# Tuning a minibinder against a putative pre-16S rRNA nuclease

The target is the putative pre-16S rRNA nuclease from Candidatus Aerophobetes.

Target sequence: MRVLSLDLGDKSIGLAVSDLSQTIAQGIGQMRWSNSTLNESIDQIRKLLSQHEVKKIVVGLPKNMKGEEGWQAKKVRSFVRDLSARINIPIILFDERLSTAAAERVLKEAKVSFSKRKKVRDKLAATVILQNYLDSQKYLKDNPLDSFL

Starting binder: DEEEELEEEEEELEAVIEILKAMIKIYKKIYKILLKKIKKIINENDPDDWSPEVVNRLAYLLGKAIDIEHLMKRRRRNIRIAQERIEEIRAAR

Predicted structure:
Amino acid sequence: MRVLSLDLGDKSIGLAVSDLSQTIAQGIGQMRWSNSTLNESIDQIRKLLSQHEVKKIVVGLPKNMKGEEGWQAKKVRSFVRDLSARINIPIILFDERLSTAAAERVLKEAKVSFSKRKKVRDKLAATVILQNYLDSQKYLKDNPLDSFL
Amino acid sequence: DEEEELEEEEEELEAVIEILKAMIKIYKKIYKILLKKIKKIINENDPDDWSPEVVNRLAYLLGKAIDIEHLMKRRRRNIRIAQERIEEIRAAR
């Protein structure tokens, strides 16, 4: 059973899929999307669900650092509503603030230039979101450092 | 005896703080290694031509660096909580 993540942008959807043990996220590219091509985009997602034996979808939900949702979050919720009407598997909204902001901090501390950080964000967002989701599930089950003292 | 229990608690908290400090020191070393690897991969590969293998390795390293950052923040917070409790115990004695 694999997990698929979607990073919904203005004109594209970033894609990543987990391995069978749900430990490692792997980017699988992007697809184009718009309101006028919504049905084609959903059909492509259905094909990915079958090809990768996906049983759960995680969609990044953008919030500001105060936890508030703006117009972009409303677009995500609308897309998820339309997708869920045509898909039989669970769709989880995952707050991307911590994973996106944390990735940006790490890249800044590694002294990666702004232009390269932008390209990392553009190419890796779905993968980073999925990896942080998978880690959060495993962290809850296996955290030996919390047991000492 | 309540006074003896407070003294024992203070000693236990001091030991916990030292262990947490040692763990943070190790995490900092791992974190610096992860940052160096991330920068090396990004510098050695043209962003316009990243292969799936490069993308996946970067995502993995970023995920691990984020995990280490979270663990360090948690340990620093736990140190502050333990220090505040020690101050309470010392004020009561």
């Amino acid at each position: 059973m694999r997990v698929l993540s979607l990073d919904l942008g203005d004109k594209s959807i970033g894609l990543a899929v987990s391995d069978l043990s749900q430990t490692i996220a792997q980017g699988i590219g992007q697809m184009r999307w718009s309101n006028s091509t919504l049905n084609e985009s959903i059909d492509q997602i259905r094909k990915l669900l079958s090809q990768h034996e996906v049983k759960k979808i995680v969609v990044g939900l953008p919030k500001n650092m105060k936890g508030e949702e703006g117009w972009q979050a409303k677009k995500v919720r609308s897309f998820v509503r339309d997708l869920s009407a045509r898909i039989n598997i669970p769709i989880i909204l995952f707050d991307e603030r911590l994973s996106t902001a944390a990735a940006e901090r790490v890249l800044k501390e590694a002294k990666v230039s702004f232009s390269k950080r932008k390209k990392v964000r553009d190419k890796l967002a779905a993968t980073v979101i999925l990896q942080n989701y998978l880690d959060s599930q495993k962290y809850l089950k296996d955290n030996p450092l919390d047991s000492f003292l | 005896d309540e006074e003896e229990e407070l003294e024992e608690e203070e000693e236990e908290l001091e030991a916990v703080i030292e262990i947490l400090k040692a763990m943070i020191k190790i995490y900092k070393k791992i974190y610096k290694i992860l940052l160096k690897k991330i920068k090396k991969i990004i510098n050695e590969n043209d962003p316009d031509d990243w292969s799936p293998e490069v993308v996946n390795r970067l995502a993995y390293l970023l995920g691990k660096a984020i995990d280490i950052e979270h663990l360090m923040k948690r340990r620093r917070r736990n140190i502050r909580i333990a220090q505040e409790r020690i101050e309470e115990i010392r004020a009561a004695r």

All structures and binding outcomes here are predictions from computer models of the complex, not measurements.

## The helical face and connecting loop

Trial 1. With the starting binder as the template, what does L62K in helix 2 do?

Result: Predicted affinity falls. Leu62 rests against the target's Val106 and Leu107, whereas the lysine variant cannot be placed reliably. Burying a charge in this nonpolar patch is probably costly.

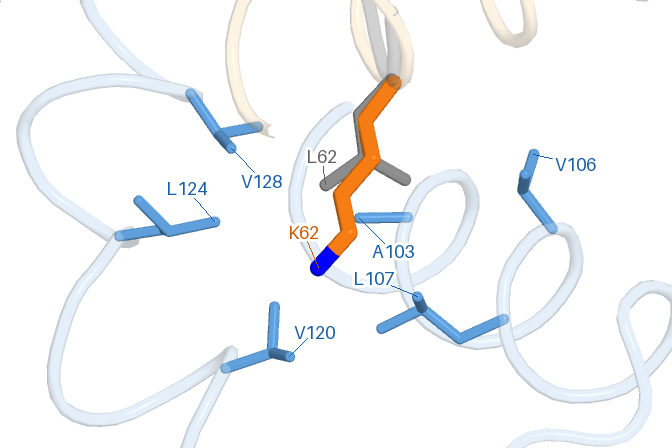
L62K overlaid on the template's pose, with the old side chain gray, the new one orange, and target residues including Val106 and Leu107 blue. The close-ups each come from a single predicted structure, whose polar contacts are dashed; only those that persist from model to model count as bonds in the text.

Trial 2. How does N56T, early in helix 2, fare?

Result: Predicted affinity is essentially unchanged, and the template stays. Asn56 lies against target Gln26 and hydrogen-bonds to the backbone of Gly27. Threonine only grazes Ala25 and Gln26, so that bond appears dispensable.

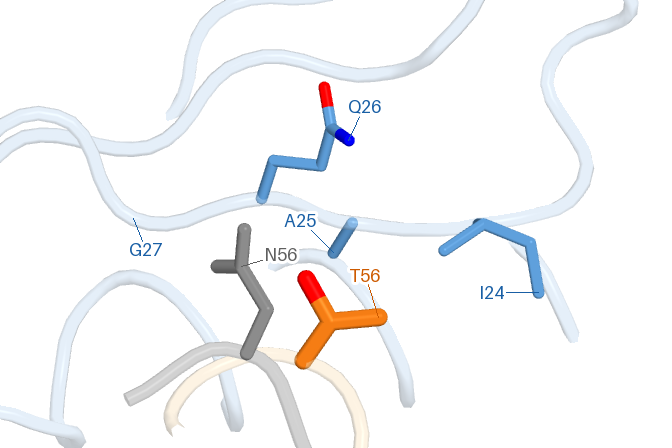
N56T beside target Ala25, Gln26 and Gly27.

Trial 3. What follows from K39R in helix 1?

Result: The mutation is predicted to be harmless but is not adopted. Lys39 touches target Ala110 and Lys111, and arginine hydrogen-bonds to their backbones. These bonds may do little more than replace bonds to water.

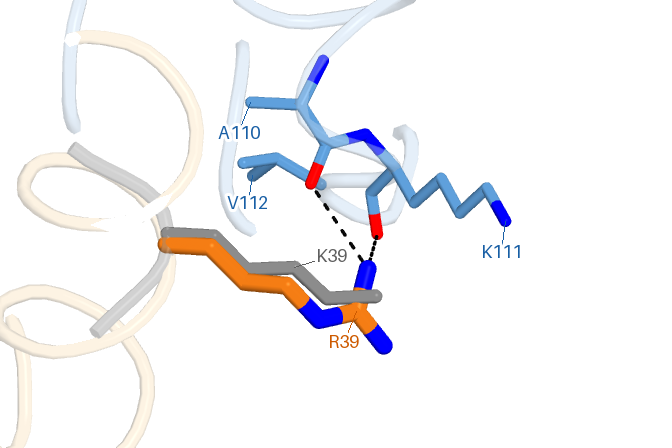
K39R with target Ala110, Lys111 and Val112.

Trial 4. What happens with W50F, in the loop between the binder's helices?

Result: Predicted affinity rises, and this variant becomes the template. Trp50 contacts target Val120 and Lys123, while phenylalanine keeps only Val120. Nearby, binder Asp48 settles against target Lys119, and binder Ile42 leaves target Lys116. The smaller ring may let the loop sit more comfortably.

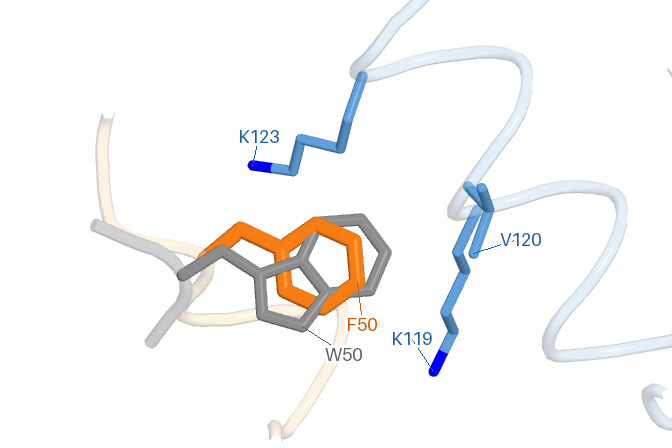
W50F near target Lys119, Val120 and Lys123.

## Charged and nonpolar sites along the helices

Trial 5. How does D67L in helix 2 affect binding?

Result: The variant is predicted to bind more tightly and is carried forward. Asp67 sits near target Asp135, another negative charge. Leucine instead nestles against target Tyr139 and Leu140, and binder Lys64 gains a salt bridge to Asp135. Both relief of repulsion and nonpolar burial plausibly contribute.

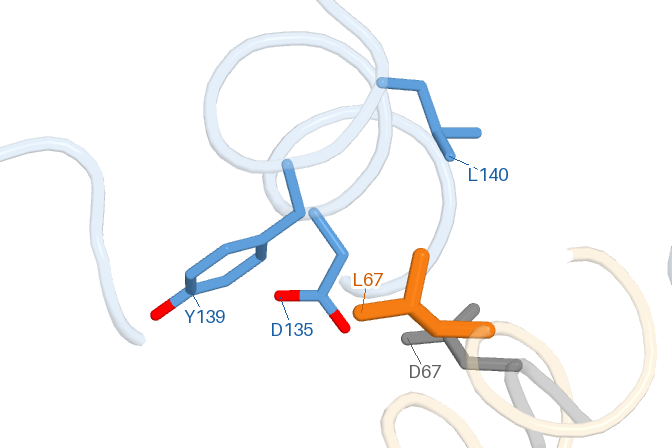
D67L with target Asp135, Tyr139 and Leu140.

Trial 6. What comes of removing a hydroxyl from helix 1 with Y31F?

Result: Predicted affinity holds steady, and the template keeps tyrosine. Tyr31 contacts target Val106 and Glu109, hydrogen-bonding to the latter. Phenylalanine merely brushes Val106, but binder Glu69 also ceases to crowd the like-charged Glu109, which might offset the loss.

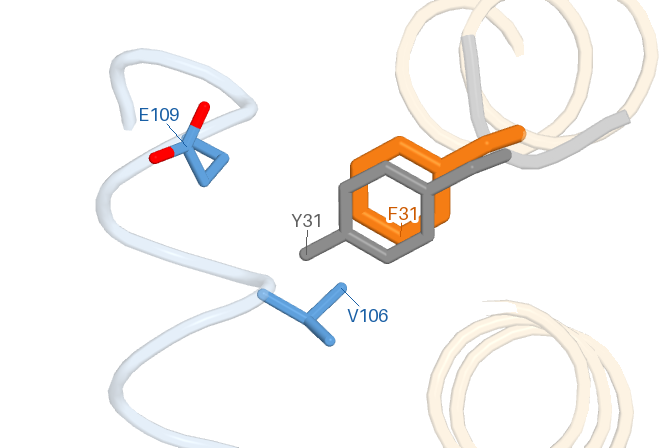
Y31F beside target Val106 and Glu109.

Trial 7. What does the charge reversal R74E in helix 2 do?

Result: It is predicted to be harmless, and the template stands. Arg74 forms a salt bridge with target Asp146, while glutamate finds no lasting partner. That bridge seems to contribute little.

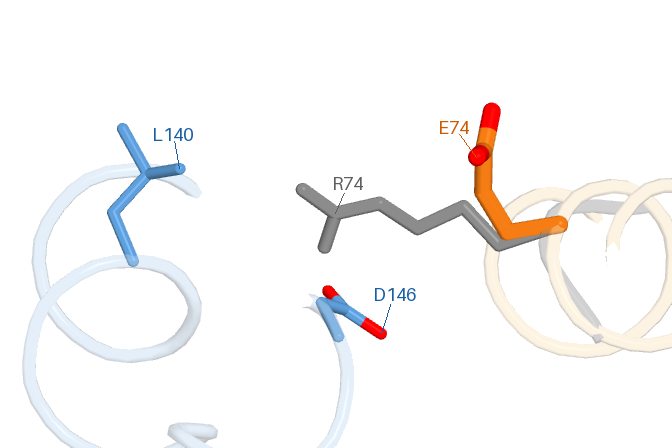
R74E near target Leu140 and Asp146.

Trial 8. How does I42V, late in helix 1, compare?

Result: Predicted binding is about the same, so isoleucine stays. Valine touches target Val112 and Lys116 but loses isoleucine's reach to Val120, and binder Leu35 slips off target Val106. This site apparently tolerates a shorter nonpolar side chain.

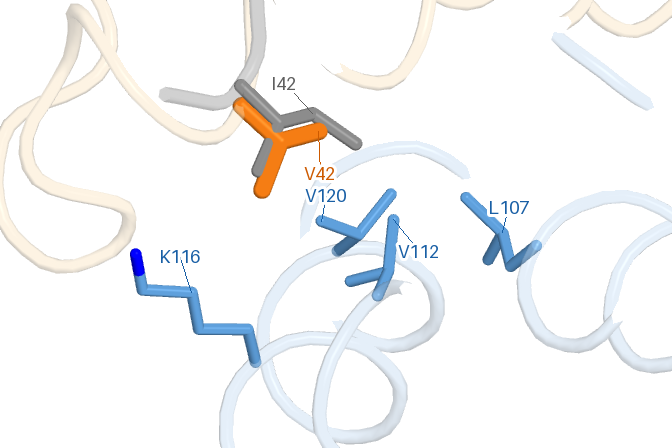
I42V among target Val112, Lys116 and Val120.

Trial 9. Back in the middle of helix 1, what does Y31E do?

Result: The variant is predicted to bind more weakly and is dropped. Tyrosine's packing and hydrogen bond give way to a negative charge beside target Glu109. Since phenylalanine loses the same bond without penalty, repulsion is the likelier cause.

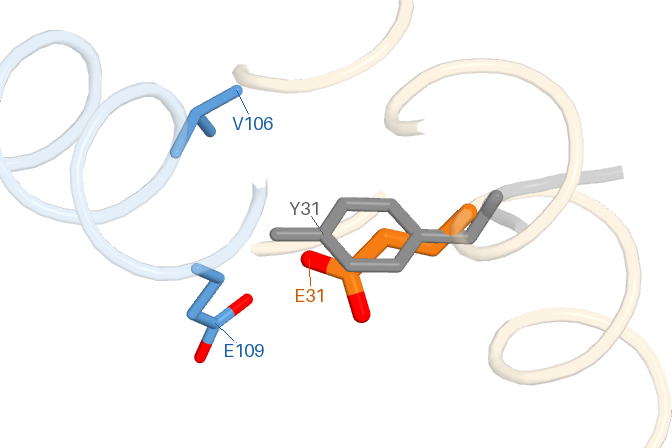
Y31E with target Val106 and Glu109.

## The central stretch of helix 2

Trial 10. What is the effect of A65P?

Result: Predicted affinity falls sharply, and alanine remains. Ala65 sits against target Val106, but the proline variant has no dependable modeled placement. Proline lacks the backbone hydrogen that helical bonding needs, so it probably distorts this binding helix.

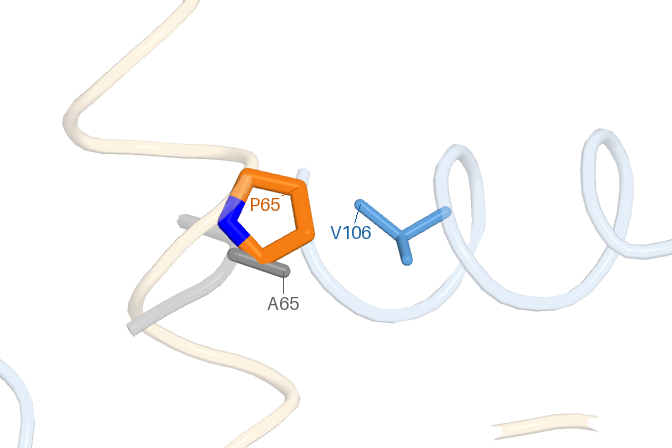
A65P next to target Val106.

Trial 11. How does the aromatic swap Y60W fare?

Result: It is predicted to be helpful and enters the template. Tyr60 leans on target Ile24, whereas tryptophan only skims Ile24 and Gln131. These contacts do not explain the gain.

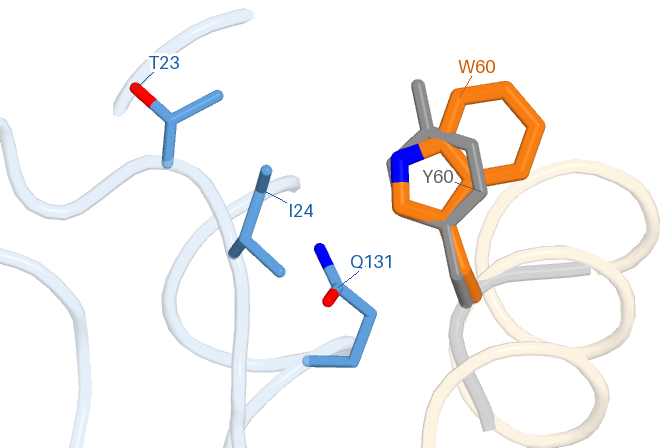
Y60W near target Thr23, Ile24 and Gln131.

Trial 12. What happens with L62V?

Result: Predicted affinity rises, giving a new template. Leucine's contacts with target Val106 and Leu107 are exchanged for valine's with Ala103 and Val128. Binder Pro47, Phe50 and Trp60 gain packing against target Val120, Lys123 and Ile24, respectively, though some other contacts lapse. Unlike lysine, valine keeps the site nonpolar, and its smaller size may let the binder settle differently.

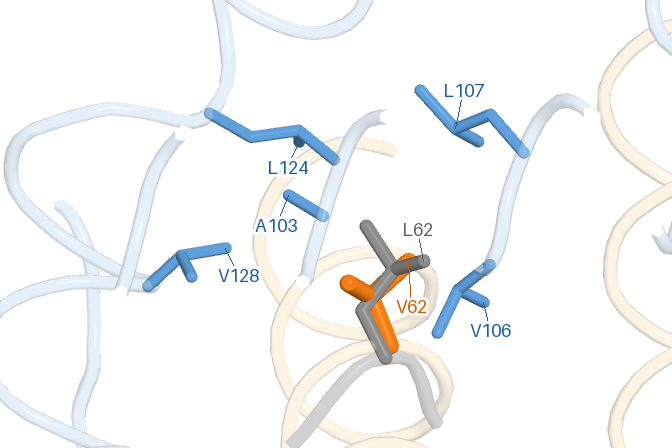
L62V among target Ala103, Val106, Leu107 and Val128.

## The target's C-terminal region and the binder's flanks

Trial 13. What does E9R/E69R/N78D, spanning both helices, do?

Result: The variant is predicted to bind more tightly and becomes the template. Binder Glu9 has no stable partner, but Arg9 hydrogen-bonds to the backbone of target Phe148. Binder Glu69 pairs with target Arg105 and sits near the like-charged Glu109; arginine reverses this, pairing with Glu109 while lying near Arg105.

Binder Asn78 hydrogen-bonds to target Asp146 and touches Leu149. Aspartate bonds to target Asn143 instead and adds contact with Leu145, despite the nearby charge of Asp146. That target aspartate now pairs with binder Arg77 in place of Arg74 and Arg75. The mutations arrive together, so none can be credited alone.

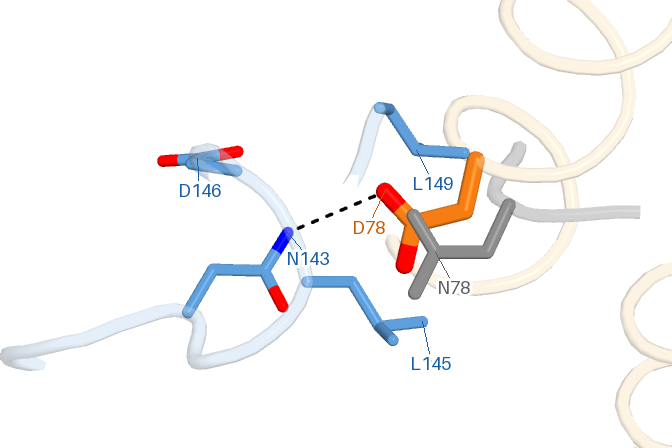
N78D with target Asn143, Leu145, Asp146 and Leu149.

Trial 14. How does L20A/H70Q/R74Q, also across both helices, compare?

Result: Predicted affinity barely moves, and the template is retained. Ala20 keeps only a trace of leucine's contact with target Leu145, while Gln70 touches target Leu140 as histidine does. Arg74 bonds to the target backbone at Leu140 and Asp142, and glutamine keeps the Leu140 bond. Binder Arg9 gains a bond to the backbone of target Leu149, so the losses may be minor or compensated.

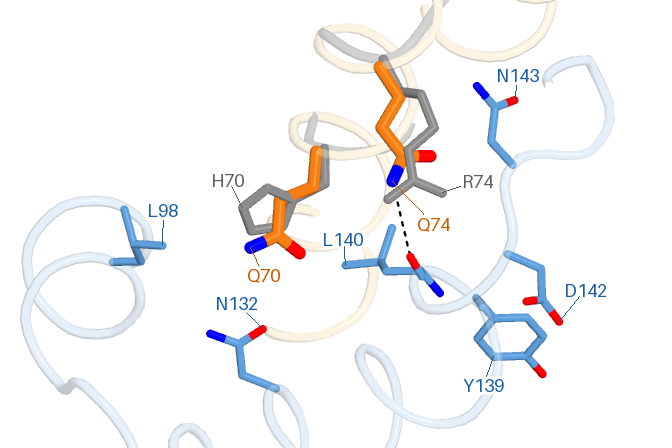
H70Q/R74Q near target Leu140, Asp142 and Asn143.

Trial 15. What does R74Q do alone?

Result: It is predicted to be harmless and is not taken up. Arginine's backbone bonds and its packing against target Leu140 and Asn143 dwindle to a glancing contact with Leu140. As with R74E, the position seems to bear little load.

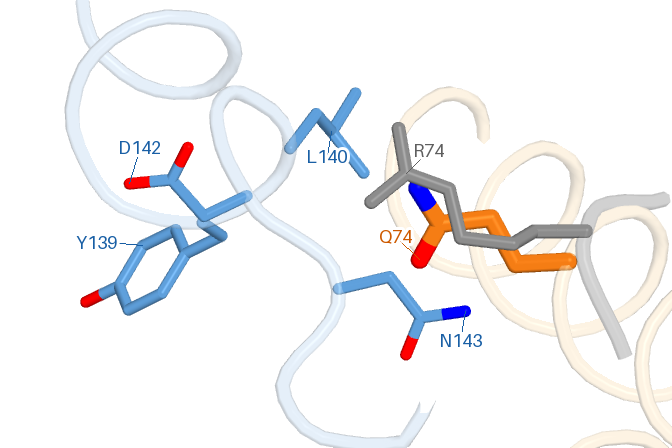
R74Q beside target Tyr139, Leu140, Asp142 and Asn143.

Trial 16. What follows from I33T in helix 1?

Result: Predicted binding stays level, and the template is unchanged. Neither isoleucine nor threonine makes sustained contact with the target, which probably explains the tolerance.

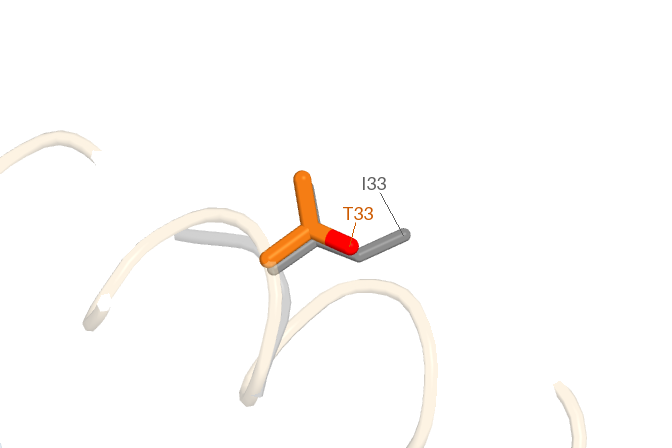
I33T, with no target residue close enough to show.

Trial 17. What does E12R/K64E/I66V do across the two helices?

Result: The combination is predicted to be very harmful and is discarded. Binder position 12 only brushes target Phe148 with either side chain. Glu64 replaces lysine's salt bridge to target Asp135 with a like-charge encounter. Val66 retains target Ala102 but loses isoleucine's contacts with Ala103 and Asn132. Repulsion and thinner packing are plausible causes, although no variant separates them.

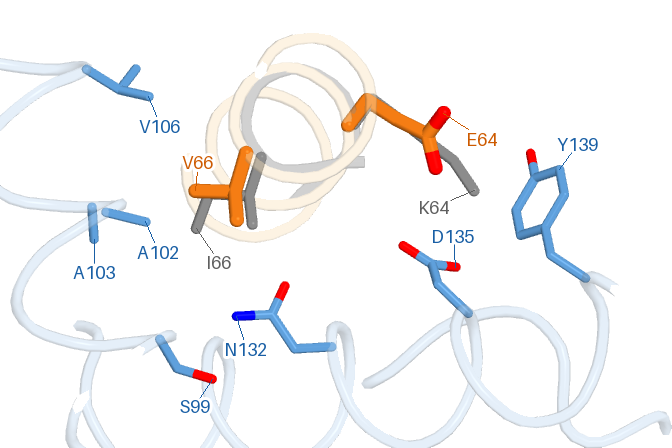
K64E/I66V with target Ala102, Ala103, Asn132 and Asp135.

Trial 18. How does H70Q in helix 2 fare by itself?

Result: Predicted affinity is about the same, and histidine stays. Both side chains lie against target Leu140, suggesting that this contact does not need a ring.

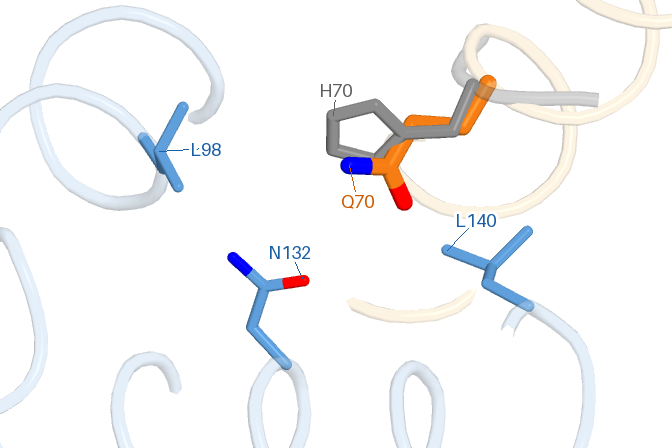
H70Q near target Leu98, Asn132 and Leu140.

## The whole interface

The best design is the template from trial 13, carrying E9R/W50F/Y60W/L62V/D67L/E69R/N78D. It is predicted to bind far more tightly than the starting binder, and its interface is modeled with confidence.

Final binder: DEEEELEEREEELEAVIEILKAMIKIYKKIYKILLKKIKKIINENDPDDFSPEVVNRLAWLVGKAILIRHLMKRRRRDIRIAQERIEEIRAAR

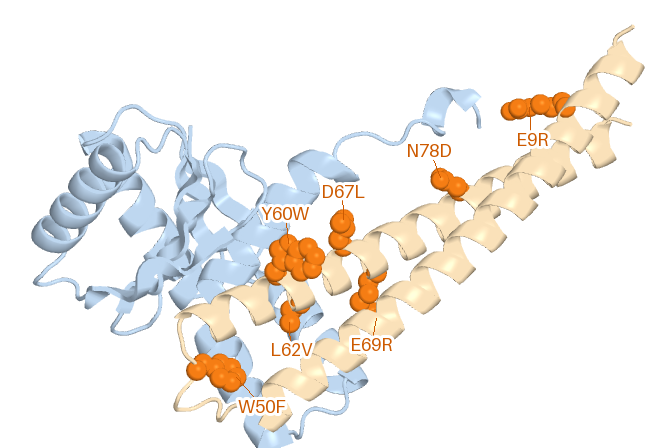
The final complex, with the target pale blue, the binder pale orange, and side chains that differ from the start as orange spheres.

The predictions favor a nonpolar binder face, with Leu35, Ile42, Val55, Leu58, Ala59, Val62, Ala65 and Ile66 covering the target from Ala102 to Val112 and from Val120 to Asn132. Fit seems to matter more than bulk: phenylalanine is preferred to tryptophan at binder position 50 and valine to leucine at 62, yet tryptophan is preferred to tyrosine at 60. At 67, they favor leucine against target Tyr139 and Leu140.

Around this face, the favored design pairs binder Lys64 with target Asp135 and binder Arg69 with target Glu109, while binder Arg9 and Asp78 engage the target's tail. Support for these residues comes only from grouped mutations. Binder positions 33, 39, 42, 56, 70 and 74 tolerate the replacements tried.

The predictions argue against lysine at binder position 62, proline at 65, and acidic side chains facing target Glu109 or Asp135, as at binder positions 31, 67 and possibly 64.